# Changing a nanobody's interface with an actinomycete cupin

The target is a cupin from Actinomycetes, possibly a single domain: MLNCTRIYADDQGAARFEDIRIPMTPEEPGPETLSVSEVFGASGLIFARAVAGGGHPDQPEPRRALGIVLAGSSEISASGETRTFTTGDILLIEDTEGVGHSSRTADGFLVALAILDPPR

The starting binder is a nanobody (VHH): QVQLQESGGGLVQAGGSLRLSCAASERISNVKNEGWYRQAPGKEREFVATISGSGRTYYADSVKGRFTISRDNAKNTVYLQMNSLKPEDTAVYYCAALVVGPFFFYSYWGQGTQVTVSS

A model of the two together, with the target as the first chain:
């Protein structure tokens, strides 16, 4: 299982956090086989860097994205709750409507963002 | 190049009303949200109200029931009607437009207008 933090918009347009897990399944039987997730369909991949003191105010995400923190840390706030994300943390960013979330980084932050296809 | 210009700020006594306007220099296509943010001295810029491209509106809890955002597409203008103003609403108010590009948002910001609410 792979831990992931989901950000979504509730039915009132407020961004919320949800802790989810991505299933990891062995490709073949055996103790040393590779385990893989489902395939995530994506239309693009972006690398985004914020310098120390950077970030954005509350705004929604334009498209569903899967974020992977590559370096540094960022504080993300949604509806008054703040969480810190650091290297290796994975975010499923789905607050594509509503108020959105904000972010700030004290020391800088580098993230890979896969722009996900719409859900089925 | 789109430019946003706020107007309508000023000094008002507590309980009073103001209407802010945010005029865009031209029509903005692919708008995700248009909205208002505010920043009081020594504080971070905070969300106030937004109106989506489809016309859905969202408000910060601190202003719900007192503030109303609206849009006049013919005039490329977004409004913030502020009623029952409190000293805590004192801030510079910025309008912003969040525009969807292929892989990025682009944000346009106004220069800000001061709202001062005296007790």

Numbering is sequential along each chain, rather than by an antibody scheme, and residues belong to the binder unless marked as the target's. All structures and binding effects here are computed and would need testing by experiment.

The site centres on the target's proline-rich loop from Pro57 to Arg63, alongside its Thr96–Val99 loop and hydrophobic strand residues such as Ile46. In CDR3, Leu98, Val100 and Phe105 lie against the proline-rich loop, while Phe103 and Phe104 meet target Ile46. Lys32 and Asn33 of CDR1 touch target Pro60, with further contacts from CDR2 and the framework. Each mutant is compared with the reference, the best design so far.

## Asn33→Phe

This change is predicted to be damaging. Asn33 rests on target Pro60, and with phenylalanine the binder cannot be placed reliably. The ring may be too bulky here.

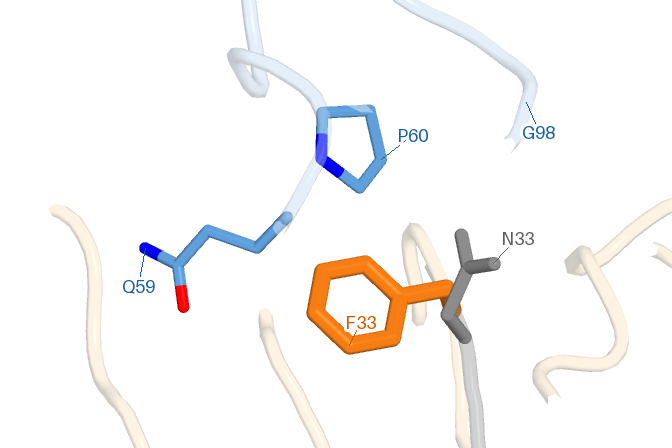
Asn33→Phe near target Gln59, Pro60 and Gly98, with the old side chain gray, the new orange and target residues blue. Throughout, dashed lines are the polar contacts of just the one model drawn; the discussion ignores those that don't recur across predictions.

## Phe104→Trp

The mutant outperforms the start in silico and becomes the reference. Both rings lie against target Ile46, but the larger indole may cover that hydrophobic surface more fully.

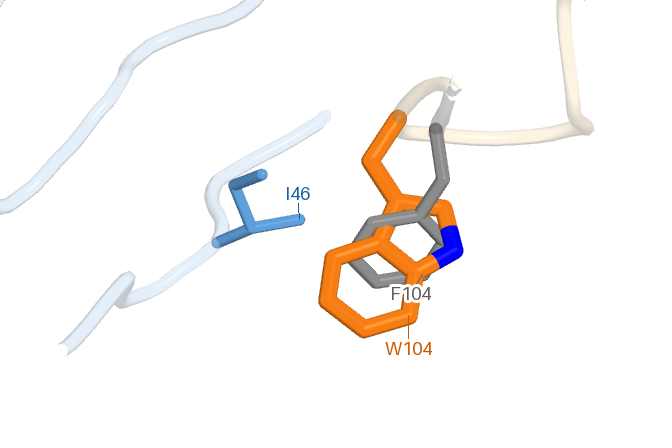
Phe104→Trp beside target Ile46.

## Leu98→Asn, Trp104→Met, Phe105→Tyr

Together these give a large predicted loss. The old side chains cover target Ile46, Gln59, Pro60 and Pro62; the mutant has no dependable pose. Reduced hydrophobic packing is a plausible cause.

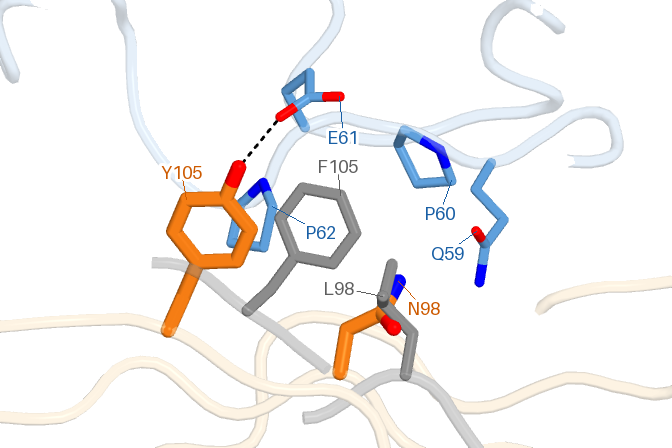
Phe105→Tyr and Leu98→Asn along target Gln59–Pro62.

## Lys32→Leu, Gly53→Asp, Trp104→Phe

The combination is predicted to be tolerated, ranking about level, so the reference stays. Leu32 trades lysine's hydrogen bond to the target Thr96 backbone for contact with target Pro60 and Pro62. Phe104 leaves target Ile46, and position 53 in CDR2 makes no steady contact either way. Gains and losses may cancel.

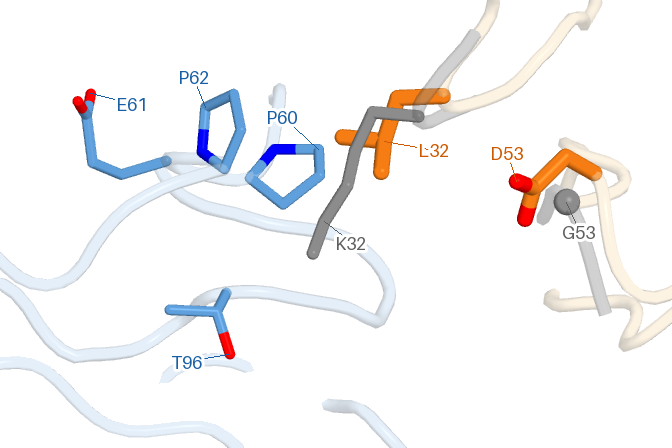
Lys32→Leu and Gly53→Asp, with target Pro60, Pro62 and Thr96.

## Val100→Ile, Phe103→Gln, Trp104→Leu

This mutant ranks worse. Packing of position 100 on target Pro62, and of 104 on target Ile46, fades to glancing contact, while 103 remains marginal. Shape seems to matter as well as hydrophobicity.

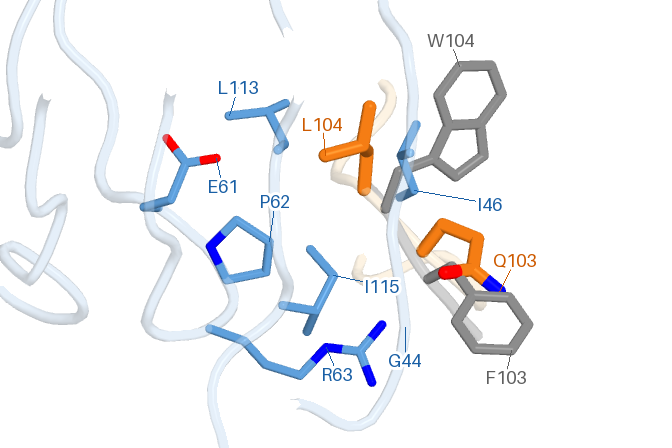
Trp104→Leu and Phe103→Gln near target Ile46, Pro62, Arg63 and Leu113.

## Ser52→Thr, Leu98→His, Phe105→Met

The result is a predicted gain, and all three changes carry forward. His98 hydrogen-bonds to target Gln59, which leucine's side chain cannot do. Met105 keeps phenylalanine's contacts with target Gln59 and Pro62, while Thr52 in CDR2 loses a faint touch on target Glu97.

Elsewhere, Asn33 gains a hydrogen bond to the target Gly98 backbone and Trp104 one to target Glu61, although Pro102 loses its backbone bond to target Arg63. Better polar pairing may explain the gain, but no single change can be credited.

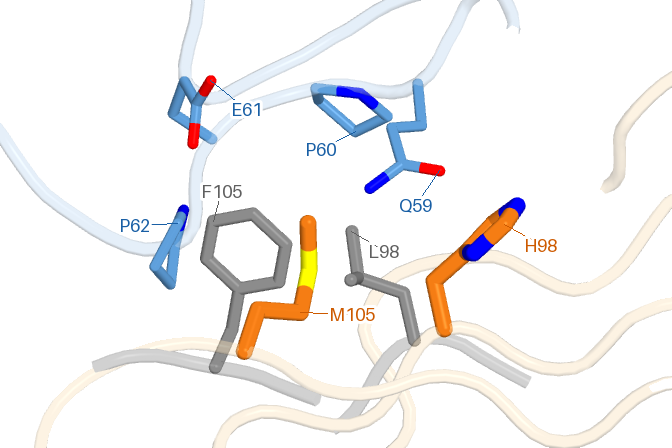
Phe105→Met and Leu98→His along target Gln59–Pro62.

## Arg56→Tyr, Gly101→Glu, Met105→Gly

This is a much poorer predicted binder, with no reliable placement. In the reference, Met105 lies on target Gln59 and Pro62, while Arg56 (CDR2) and Gly101 (CDR3) graze target Asp11 and Arg63, respectively. The effects cannot be separated.

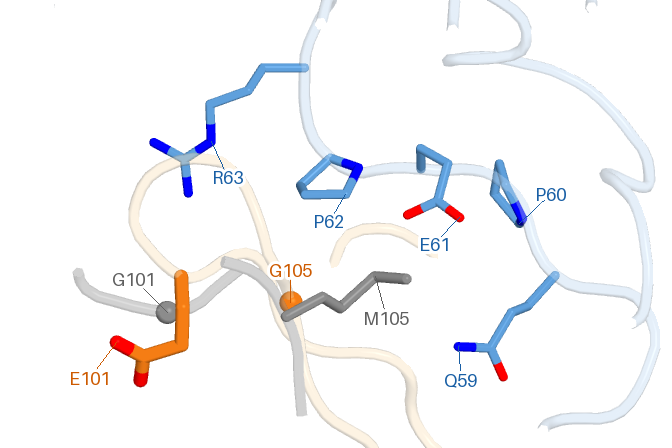
Met105→Gly and Gly101→Glu laid onto the reference pose, beside target Gln59–Arg63.

## Gly101→Tyr

Tyrosine here is predicted to be severely damaging. Either residue only brushes target Arg63, but hydrogen bonds nearby shift: Pro102 replaces Phe103 as a backbone partner of that arginine, and Trp104 loses target Glu61. Glycine may permit a loop shape that tyrosine resists.

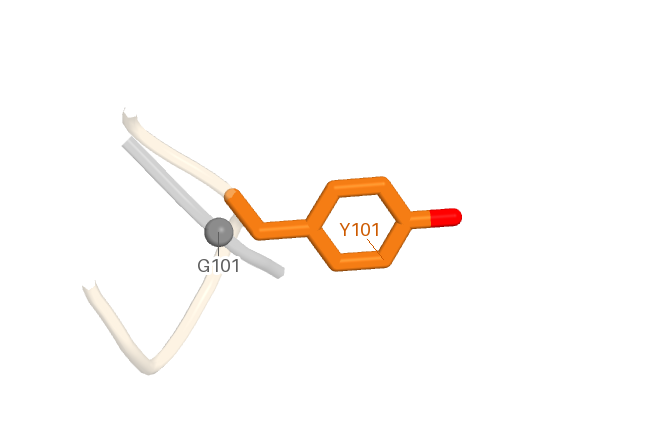
Gly101→Tyr, with no target residue close enough to draw.

## Pro102→Asp

The mutant underperforms in silico. Proline's light touch on target Arg63 disappears, as does the backbone bond from Trp104 to that residue. Proline's rigidity may help hold CDR3 in position.

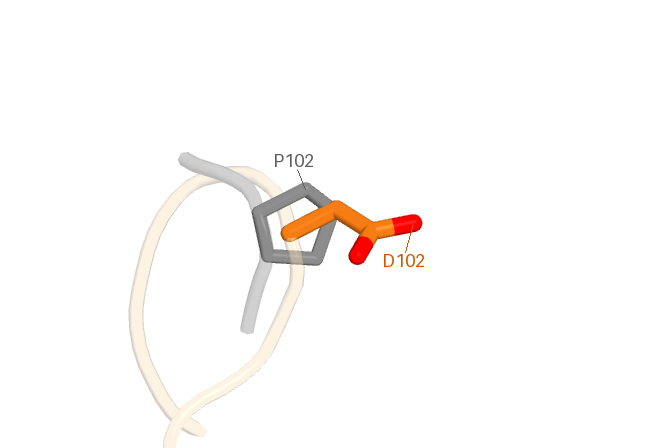
Pro102→Asp, with no target residue near enough to show.

## Asn33→Gly, His98→Gly, Phe103→Ala

These changes rank far worse and leave the pose uncertain. The original residues hydrogen-bond to target Gly98, Gln59 and Arg63, respectively. Trimming them probably removes support and loosens both binder loops.

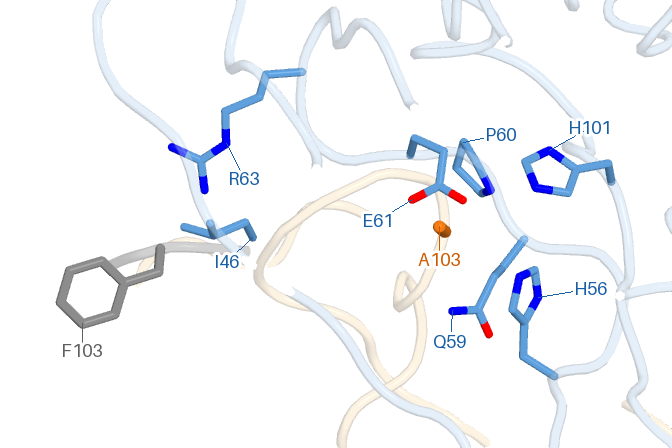
Phe103→Ala laid onto the reference pose, with target residues including Ile46, Glu61 and Arg63.

## His98→Met, Trp104→Phe, Met105→Leu

A large predicted loss follows, without a trustworthy pose. In the reference, His98 and Met105 meet target Gln59, and Trp104 spans target Ile46, Glu61–Arg63, Ala65 and Leu113. The replacements lack the ring nitrogens of histidine and tryptophan, so lost hydrogen bonds may contribute.

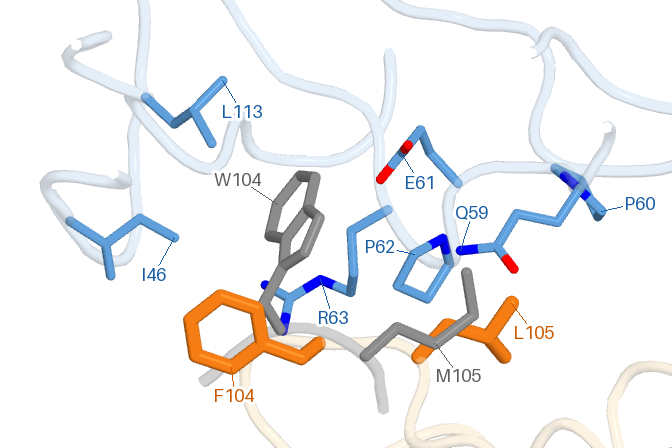
Trp104→Phe and Met105→Leu near target Ile46, Gln59–Arg63 and Leu113.

## Ser107→Asp

This mutant ranks far worse. Ser107 in CDR3 scarcely reaches target Gln59, yet with aspartate no convincing complex emerges. That faint contact does not explain the result, though the added charge may be poorly accommodated.

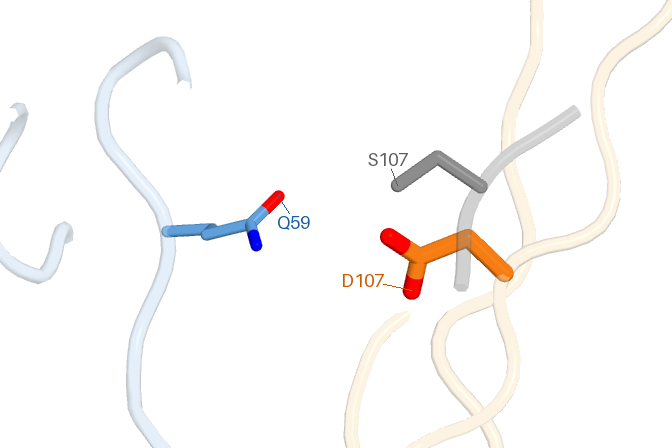
Ser107→Asp beside target Gln59.

## Asn33→His, Tyr58→Trp, Phe103→Ile

The trio underperforms heavily in silico, and its placement is unresolved. Tyr58 in CDR2 fits against target Gln12, Gly13, Gly98 and Val99, while Asn33 and the Phe103 backbone supply hydrogen bonds. Larger side chains at 33 and 58 may crowd the surface around target Gly98.

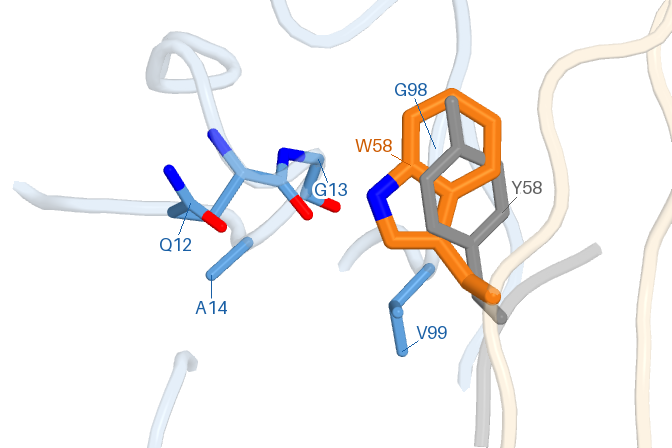
Tyr58→Trp among target Gln12, Gly13, Gly98 and Val99.

## His98→Asn, Gly101→Asn, Trp104→Asp

These are predicted to be strongly damaging, and no reliable pose remains. They replace the histidine bonded to target Gln59 and the flexible glycine near target Arg63. Aspartate also puts a charge where tryptophan covers hydrophobic strand residues, probably a poor match.

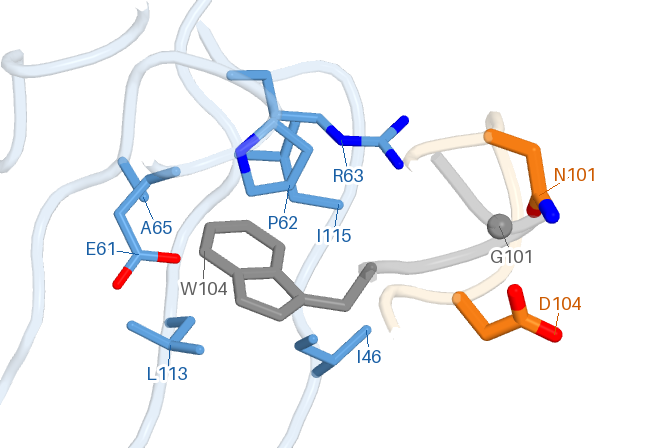
Trp104→Asp and Gly101→Asn laid onto the reference pose, near target Ile46, Arg63, Ala65 and Leu113.

## Lys32→Asn, Pro102→Glu, Ser107→Tyr

The mutant is a far poorer predicted binder. Asn32 meets target Pro62 but lacks lysine's bond to target Thr96, Glu102 makes no steady contact, and Asn33 loses its hold. Tyr107 gains a hydrogen bond to target Gln59, and CDR2 engages target Glu97, but these apparently cannot compensate.

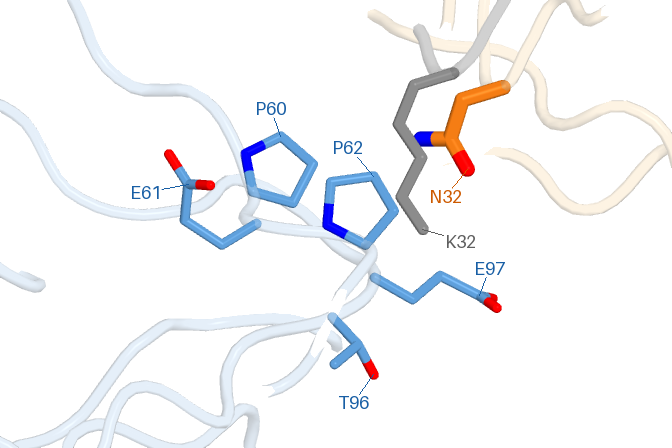
Lys32→Asn near target Pro60, Pro62, Thr96 and Glu97.

## Lys32→Tyr, His98→Ser, Met105→Leu

Here the predicted loss is large. Tyr32 keeps the bond to the target Thr96 backbone, and Leu105 stays on the proline-rich loop. Ser98, perhaps too short, loses the bond to target Gln59. Asn33, Tyr58 and Trp104 also shed contacts, suggesting a wider shift.

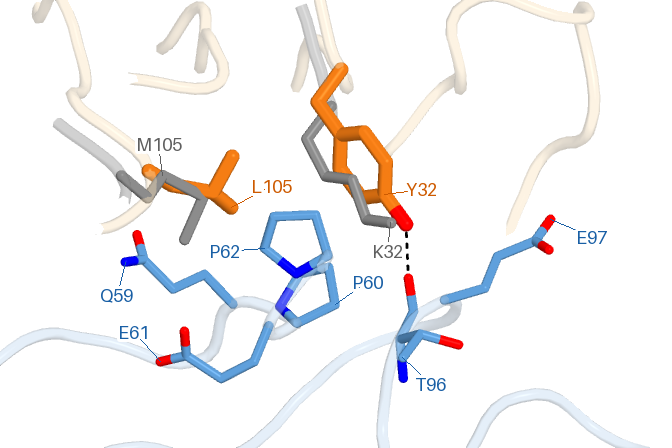
Kept in one view, Lys32→Tyr and Met105→Leu appear with target Gln59–Pro62 and Thr96.

## Thr52→Ser, Phe103→Tyr, Met105→Gly

The combination is predicted to be advantageous and becomes the reference. Position 52 still makes no steady contact, Tyr103 retains the backbone bond to target Arg63, and Gly105 gives up methionine's packing, only grazing target Pro62. Trp104 loses target Glu61, but Lys32 reaches target Pro62 and Pro102 regains its backbone bond to target Arg63. Glycine may let CDR3 settle differently, though its effect is not isolated.

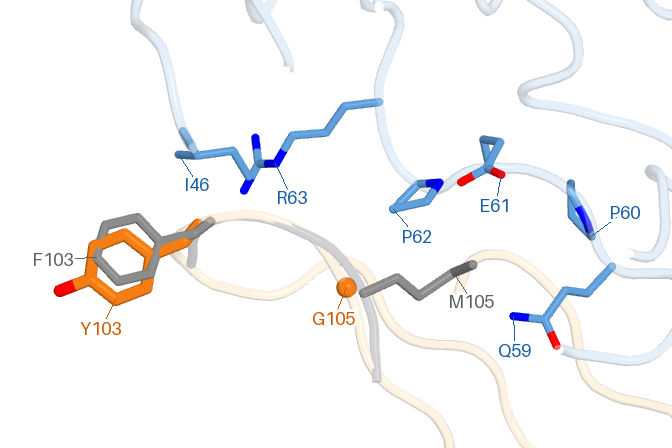
Phe103→Tyr and Met105→Gly near target Ile46 and Gln59–Arg63.

## The resulting design

That last mutant is the best of the series, ranking far above the start in silico: QVQLQESGGGLVQAGGSLRLSCAASERISNVKNEGWYRQAPGKEREFVATISGSGRTYYADSVKGRFTISRDNAKNTVYLQMNSLKPEDTAVYYCAAHVVGPYWGYSYWGQGTQVTVSS

It carries Leu98→His, Phe103→Tyr, Phe104→Trp and Phe105→Gly, and its interface is modelled with confidence.

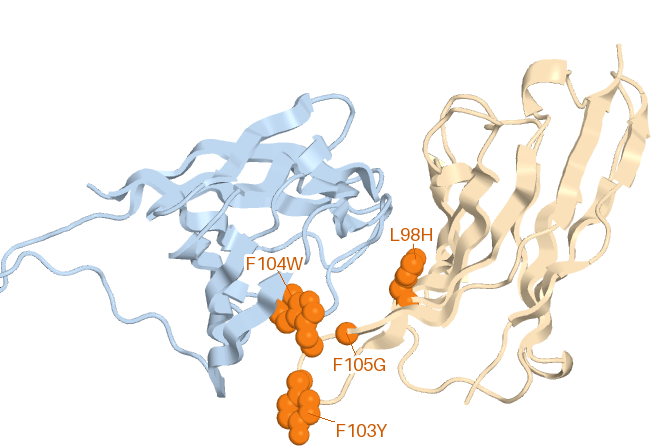
The final complex, with the target pale blue, the binder pale orange and side chains that differ from the start as orange spheres.

## What this target wants from a binder

The predictions favor tryptophan at 104, covering target Ile46, Pro62, Arg63, Ala65 and Leu113. They also favor a CDR3 shape that offers the backbone of residues 101–104 to target Arg63, with glycine at 101 and proline at 102. Histidine at 98 against target Gln59, valine at 100 against target Pro62 and an aromatic ring at 103 are supported only by combined changes. Position 105 need not be large.

Around this core, the favored design has Lys32 and Asn33 hydrogen-bonded to the backbone of target Thr96 and Gly98, with Tyr58 packed alongside. In the framework, which was not varied, aromatic Tyr37, Phe47 and Trp109 cover target Pro57, Asp58 and Val99, and Glu44 forms a salt bridge with target Arg104.

The predictions argue against bulky rings at 33 or 101 and aspartate at 102 or 107. Even positions that hardly touch the target can be costly to change.